Designing a minibinder against 4-amino-4-deoxychorismate lyase

A tryptophan on a helix near the target's N-terminus is the most distinctive residue of this site, which also offers tyrosines, a phenylalanine and several basic side chains. The target is 4-amino-4-deoxychorismate lyase from an unclassified Bacteroidota bacterium, possibly just one domain of it. The binder has 68 residues and meets it with two helices. Every structure and binding outcome here is computed; nothing was measured.

Target sequence: MTNIKSCWRKYMYPLFETVCIRDAKVMYPEWHIRRYEESFLRFYGYPPQEPLFDSVSLLDSLQRLPASDTVKMKILYGSKGKTVELSPYSSKNIQTLKMVEADDIDYSLKFADRSCLDELTSQRDIYDDILIIKDEMVTDSSFCNIVFFDGDRYITPSTPLLRGVARQRLLDLGVIEEREIKAVDIGKFGSFVLINAMRDFFSLPQIPVGNIF

Starting binder: MTEELERQKARLDRMAPRVKNFRKFIREAERSGRLSAEERQFLWGQLRALQHRFEDAIEEFEKELDRQ

Predicted complex (target, then binder):
């Protein structure tokens, strides 16, 4: 019964945002609002009628936070409403990436249905995660945008699968810049960082590009 | 699962790929830049109607589950 209902919830709430709550504060709400409005319009063809952060629901969520410095707030949304899931954030230790080719993948919206990404991720073998190559270009990992370091500058692919909130914020601040990055040119960089809304870019370890297989 | 639940599930299984494929078609057509304003309005209108019917069918199925 419950599993049958959960099978169809991803069609009622086809999109989502993952929002970092740090010390009971919503991190970077304006970038999440911007992506919500754009994604809703692109998916439905009309703008959303309700704000991403409803003040009553948000206040209730903040009073129910699990004990943790950092909480993951997942907002699933669709044309008929939103639902909020809160959980303590536990970062994954990702050190190695397996390159996988997927020229036909479309994850340009943050779909609640992640089956295409899950299938690709199953190809990671012994590696911690995948690095998706589309049309010979570097894109994303399964959960993160990627930022390379060349010894001087931080460079992110201009061809992401998903335009992540953390990625866009760092672009707006001038911390990172976009460039086309071919898979064959990855070795020209020294290291990389995996970013998403739950991760503080400046505190993340840089990983050698030799860890990409 | 009752006969009614099975019938409604079969309906949802048929509708889901139709909605998904039609949305994909519209998004690809927009990316190509070949849609007039009238064509765009028509196609999104058709998708909105189809999406609405699908959402109603899901809600109907969930209500039937609660009755069981």
């Amino acid at each position: 019964m419950t599993n049958i209902k959960s099978c169809w919830r991803k069609y009622m709430y086809p999109l989502f945002e993952t929002v970092c709550i740090r010390d009971a504060k919503v991190m970077y709400p304006e970038w999440h609002i911007r992506r919500y409005e754009e994604s809703f319009l692109r998916f439905y063809g009309y703008p959303p009628q309700e704000p991403l952060f409803d003040s009553v629901s948000l206040l209730d969520s903040l009073q129910r936070l699990p004990a943790s410095d950092t909480v993951k707030m997942k907002i699933l949304y669709g044309s008929k409403g939103k639902t909020v899931e809160l959980s303590p954030y536990s970062s994954k230790n990702i050190q190695t990436l397996k390159m996988v080719e997927a020229d036909d993948i479309d994850y340009s919206l943050k779909f609640a249905d992640r089956s295409c990404l899950d299938e690709l991720t199953s190809q990671r073998d012994i590696y911690d995660d995948i690095l998706i190559i589309k049309d010979e270009m570097v894109t994303d990992s399964s959960f993160c945008n990627i930022v390379f370091f060349d010894g001087d500058r931080y460079i992110t692919p201009s061809t992401p699968l998903l335009r992540g909130v953390a990625r866009q914020r760092l672009l707006d601040l001038g911390v990172i810049e976009e460039r086309e990055i071919k898979a064959v040119d990855i070795g020209k960089f020294g290291s990389f960082v995996l970013i998403n809304a739950m991760r503080d870019f400046f505190s993340l370890p840089q990983i050698p590009v030799g860890n990409i297989f | 699962m009752t006969e009614e639940l099975e019938r409604q599930k079969a309906r949802l299984d048929r509708m889901a790929p139709r909605v998904k494929n039609f949305r994909k078609f519209i998004r690809e057509a927009e990316r190509s830049g070949r849609l007039s304003a009238e064509e765009r309005q028509f196609l999104w209108g058709q998708l909105r109607a189809l999406q609405h019917r699908f959402e109603d069918a899901i809600e109907e199925f969930e209500k039937e589950l609660d009755r069981q």

Each candidate makes one or more swaps in the parent sequence, the best binder so far, and is compared with it.

Problem. M1Y+W44Y changes the binder's Met1, a loop residue that grazes target Ile4, and Trp44, which rests on target Phe43, Tyr44 and Gly45 from helix 2. What does tyrosine do at both positions?

Solution. The candidate ranks far worse, with no reliable binding pose. Losing the broad indole ring is a plausible cause, but the two swaps cannot be separated.

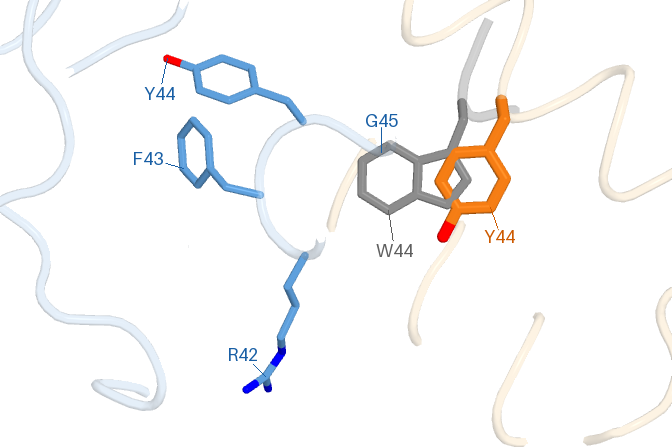
W44Y beside target Arg42, Phe43, Tyr44 and Gly45, with the old side chain gray, the new one orange and target residues blue. Dashes in these pictures mark polar contacts in a single prediction; the text counts only contacts that most of the models share.

Problem. The binder's Arg48, on helix 2, lies against target Tyr46. How does R48K compare?

Solution. Predicted binding is essentially unchanged, and the parent stays. Lysine also meets Tyr46, suggesting that either long, basic side chain serves. Elsewhere, binder Leu65 loses touch with target Ile4.

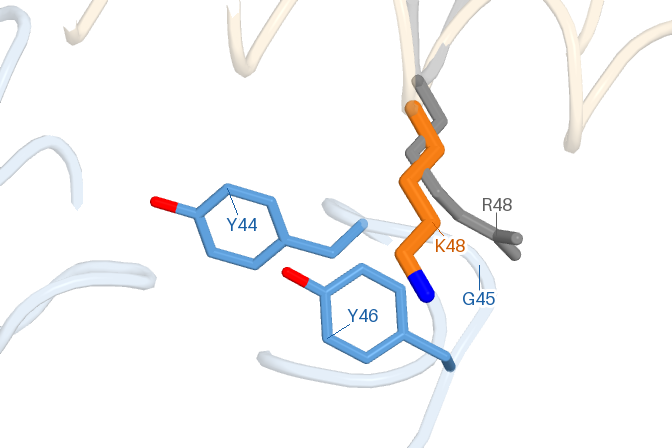
R48K with target Tyr44, Gly45 and Tyr46.

Problem. Phe61, on the binder's helix 2, nestles against target Ile4 and Trp8. What follows from F61R?

Solution. This swap is predicted to weaken binding greatly, and the complex cannot be modelled with confidence. A charged, flexible arginine probably makes a poor cover for these nonpolar neighbours.

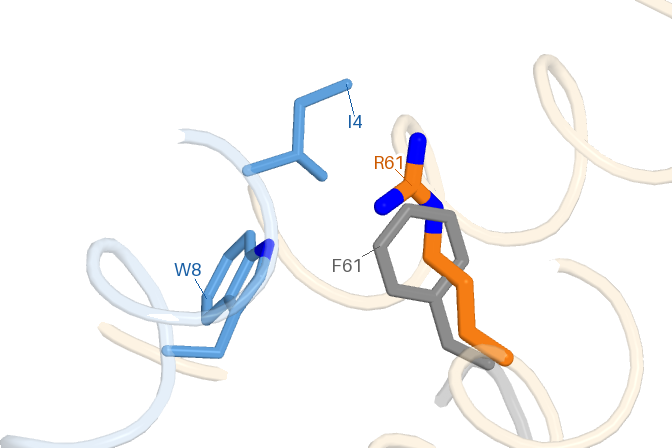
F61R laid onto the parent's pose, with target Ile4 and Trp8.

Problem. On the same helix, the binder's Phe54 contacts target Trp8 and Tyr11. How does F54N fare?

Solution. It ranks far worse and yields no dependable pose. Asparagine is short and polar, so it likely cannot replace a ring set against aromatic partners.

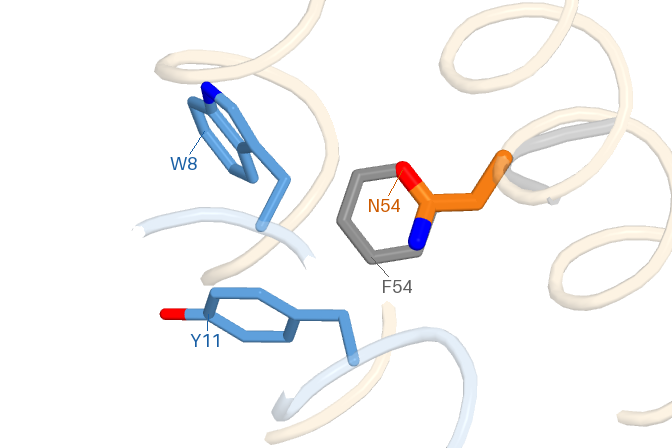
F54N laid onto the parent's pose, with target Trp8 and Tyr11.

Problem. The binder's Leu12 leans on target Trp8 from helix 1. What is the effect of L12K?

Solution. Predicted binding weakens sharply, and the binder's placement becomes uncertain. Lysine can sometimes pair with an indole ring, but here it may bring a charge into a space better suited to branched hydrocarbon.

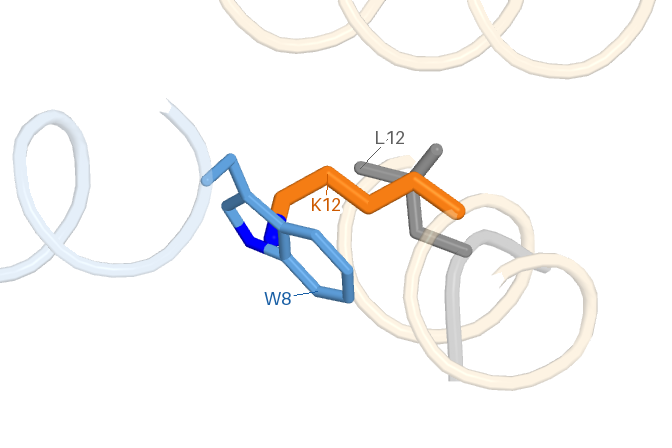
L12K laid onto the parent's pose, with target Trp8.

Problem. F54M replaces the binder ring that touches target Trp8 and Tyr11 with a flexible, nonpolar chain. What happens?

Solution. The candidate ranks far worse, again without a trustworthy pose. Taken with asparagine, this suggests that the position needs a flat ring as well as hydrophobicity.

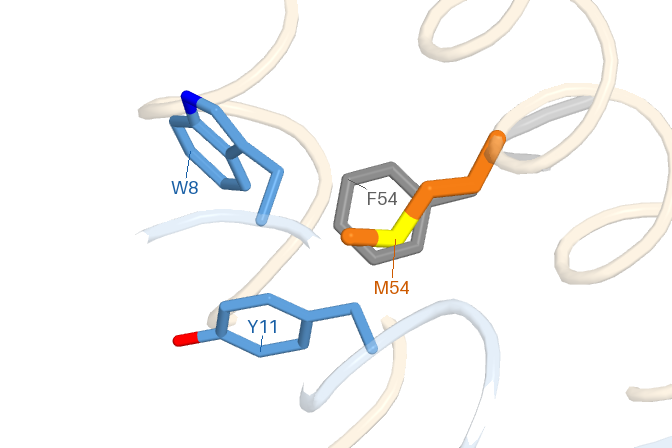
F54M laid onto the parent's pose, with target Trp8 and Tyr11.

Problem. A16M+E62F enlarges the binder's Ala16, which touches target Tyr11 from helix 1, and replaces Glu62, which only brushes target Lys5 from helix 2. How does the pair rank?

Solution. It ranks better and becomes the parent sequence. Met16 reaches Trp8 as well as Tyr11, while Phe62 lies across target Lys5, Trp8 and Arg9. Binder Ile58 also gains Tyr11, although Arg27 loses its packing on target Leu109, and Leu65 on Ile4. Fuller enclosure of Trp8 may explain the gain, but neither swap can be credited individually.

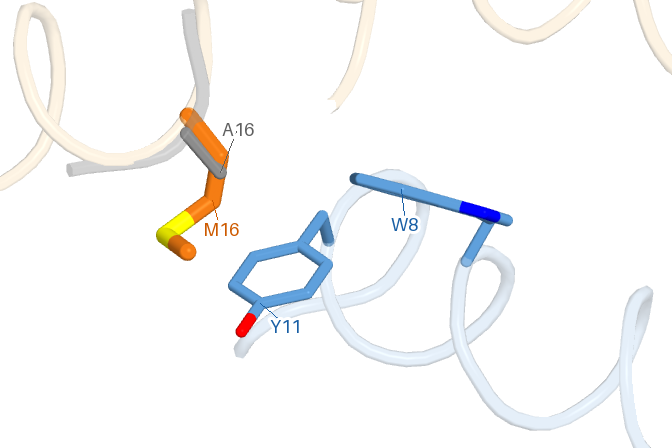
A16M with target Trp8 and Tyr11.

Problem. Lys9, on the binder's helix 1, has no lasting contact with the target. What does K9N do?

Solution. The swap is predicted to strengthen binding and is carried forward. Asn9 sits against target Ile4 and hydrogen-bonds to Trp8. Binder Met1 now settles on Ile4, and Asp13 on Trp8. The short amide probably suits the rim of this patch, where it can meet the tryptophan's polar needs without adding charge.

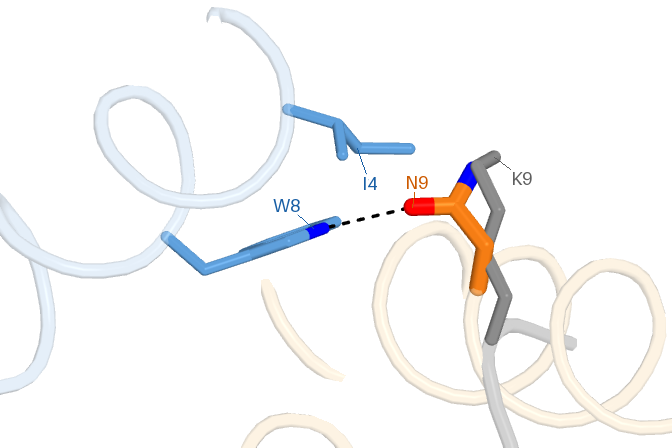
K9N with target Ile4 and Trp8.

Problem. F54W puts a larger ring where the binder's Phe54 meets target Trp8 and Tyr11. What results?

Solution. It ranks worse, so phenylalanine stays. Tryptophan keeps both partners and a defined pose, which asparagine and methionine did not. A ring thus seems important, with phenylalanine probably the better size; the contacts alone do not explain the drop.

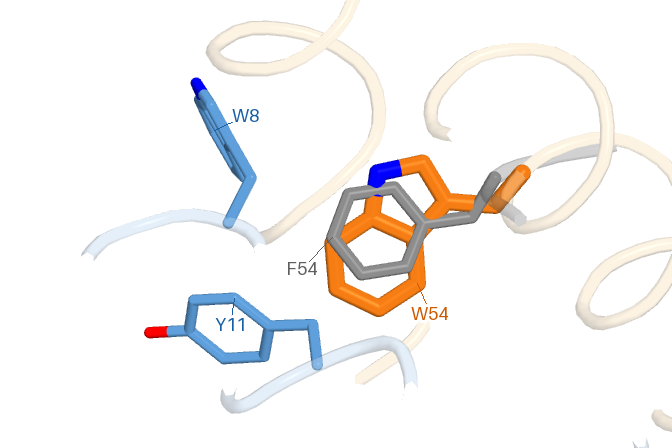
F54W with target Trp8 and Tyr11.

Problem. The binder's Asp13, on helix 1, now touches target Trp8. How does D13L compare?

Solution. The ranking holds about level, and the swap is not kept. Leucine touches the same ring and finds no other partner, perhaps because this position is too peripheral to reward hydrophobicity.

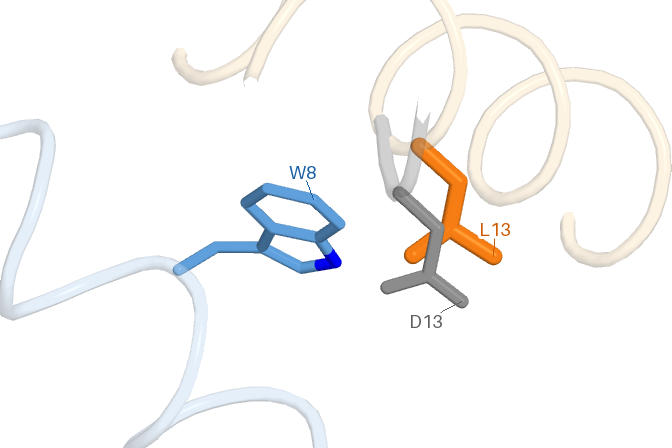
D13L with target Trp8.

Problem. Asp56, on the binder's helix 2, forms a salt bridge with target Lys80. What comes of D56W?

Solution. Predicted binding hardly changes, and the parent remains. Trp56 makes no persistent target contact, so the bridge appears dispensable, possibly because binder Glu59 also pairs with Lys80 in the parent.

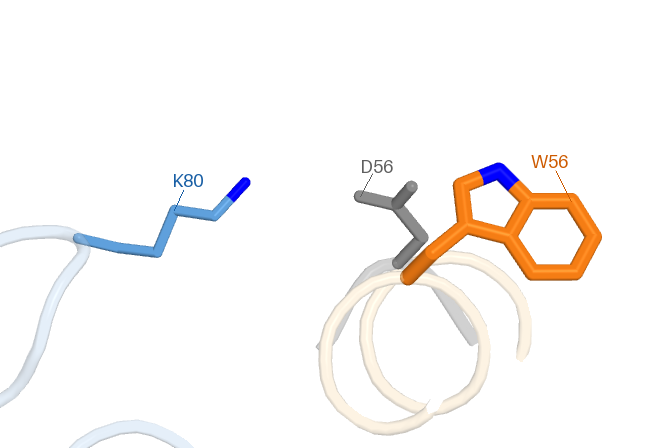
D56W with target Lys80.

Problem. K20H+R23I alters two residues on the binder's helix 1. Lys20 forms a salt bridge with target Asp113, while Arg23 lies against target Phe43 and hydrogen-bonds to its backbone. How does this candidate fare?

Solution. It ranks far worse. Neither new side chain holds on to the target, and the interface shifts. Binder Gln51, His52 and Glu55 pick up target Phe43, Tyr46 and Tyr44, respectively, while binder Asn9 loses Ile4, Arg27 loses Ser108 and Trp44 loses Gly45. This candidate alone cannot tell us which swap is responsible.

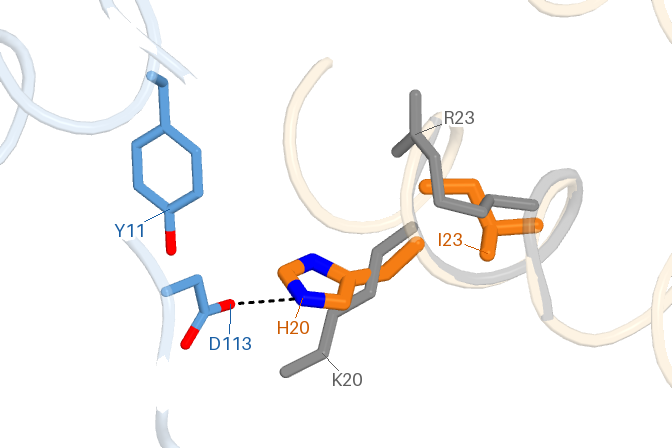
K20H+R23I with target Tyr11 and Asp113, the old binder laid onto the new pose.

Problem. What does R23I do alone, replacing the binder arginine that lies on target Phe43 and bonds to its backbone?

Solution. It is predicted to weaken binding severely, so it suffices for a large loss without K20H. Isoleucine is shorter, has no side-chain hydrogen-bond donor and makes no stable target contact. Binder Trp44 slips off target Tyr44 and Gly45, and Arg27 again loses Ser108. New contacts from binder Arg48, His52 and Glu55 to the target's tyrosines do not compensate. Arg23 likely holds this end of the interface in register.

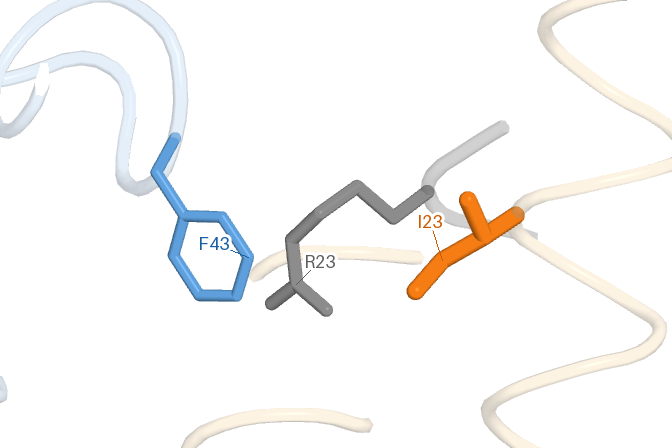
R23I with target Phe43.

Problem. The binder's Ile58, on helix 2, sits against target Tyr11 and Met12. What is the outcome of I58F?

Solution. The candidate ranks far worse, and no convincing pose emerges. Both residues are hydrophobic, so shape is the likely problem: a rigid ring may crowd a space that fits isoleucine.

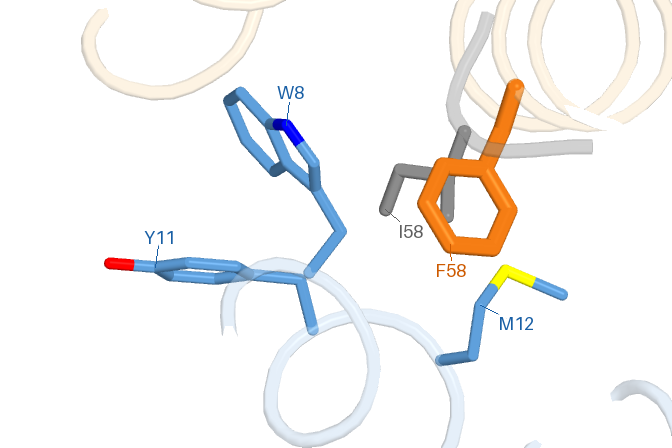
I58F with target Trp8, Tyr11 and Met12.

Problem. Arg27, on the binder's helix 1, forms a salt bridge with target Asp106 and a hydrogen bond with Ser108, and lies near the similarly charged target Arg42. How does R27W rank?

Solution. It ranks far better and becomes the parent sequence. Trp27 lies against target Arg42, Leu109 and Phe111 and hydrogen-bonds to the Arg42 backbone, while binder Glu30 gains a salt bridge to that arginine. Relieving repulsion and filling a partly nonpolar patch apparently outweigh the lost polar contacts.

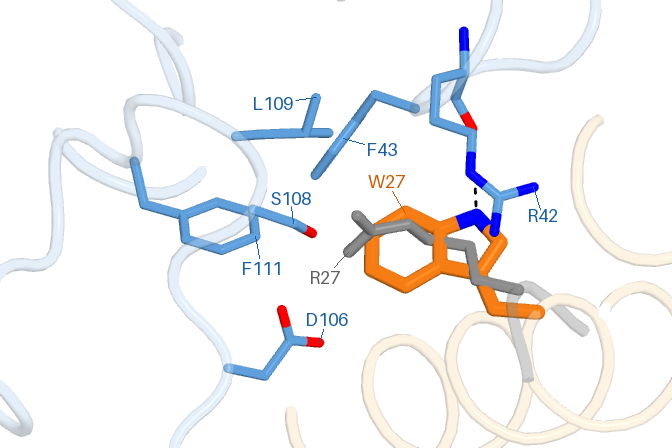
R27W with target Arg42, Phe43, Asp106, Ser108, Leu109 and Phe111.

Problem. The binder's Leu47, on helix 2, only skims target Phe43. What does L47H change?

Solution. The candidate ranks about the same and is not adopted. Histidine grazes target Phe43 and Tyr44, suggesting a marginal position. Binder Leu65 gains contact with target Met1, while the backbone hydrogen bond from binder Arg23 and the salt bridge from Glu30 disappear. That hydrogen bond may therefore be only part of what Arg23 contributes.

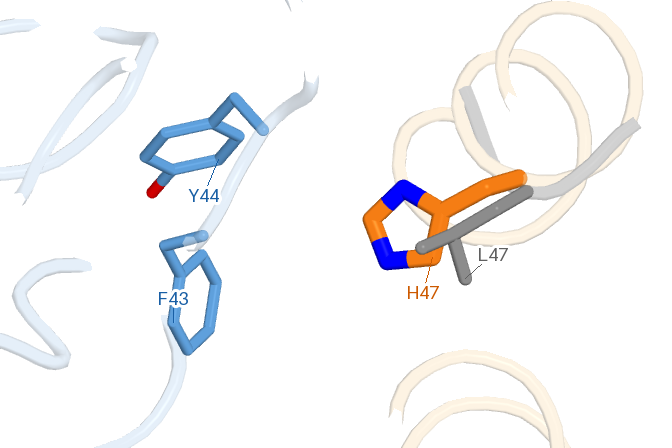
L47H with target Phe43 and Tyr44.

The best design overall carries K9N+A16M+R27W+E62F. It ranks far better than the starting binder, and its interface is predicted with confidence.

Final binder: MTEELERQNARLDRMMPRVKNFRKFIWEAERSGRLSAEERQFLWGQLRALQHRFEDAIEEFFKELDRQ

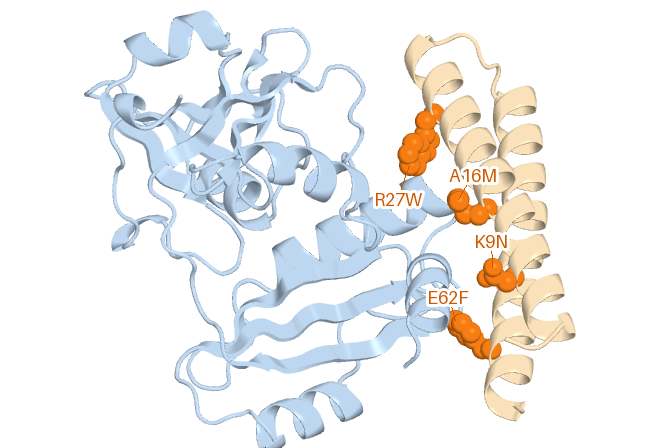
The whole final complex, with the target pale blue, the binder pale orange and side chains that differ from the start as orange spheres.

The predictions favor a closely fitted, mostly nonpolar cover over target Trp8, Tyr11 and their neighbours. On the binder, that means leucine at 12, phenylalanine at 54 and 61, and isoleucine at 58. Methionine at 16 and phenylalanine at 62 help as a pair, and a small amide at 9 adds a hydrogen bond. Around target Arg42 and Phe43, they favor a long arginine at binder position 23 and a tryptophan at 27 that also reaches Leu109 and Phe111. Binder Trp44 is prudent to keep, though it was never changed alone. Positions 13, 47, 48 and 56 tolerate the swaps tried without clear benefit. The predictions argue against positive charge at 12 or 61, a non-aromatic or larger side chain at 54, a bulky ring at 58, and a short hydrophobic residue at 23.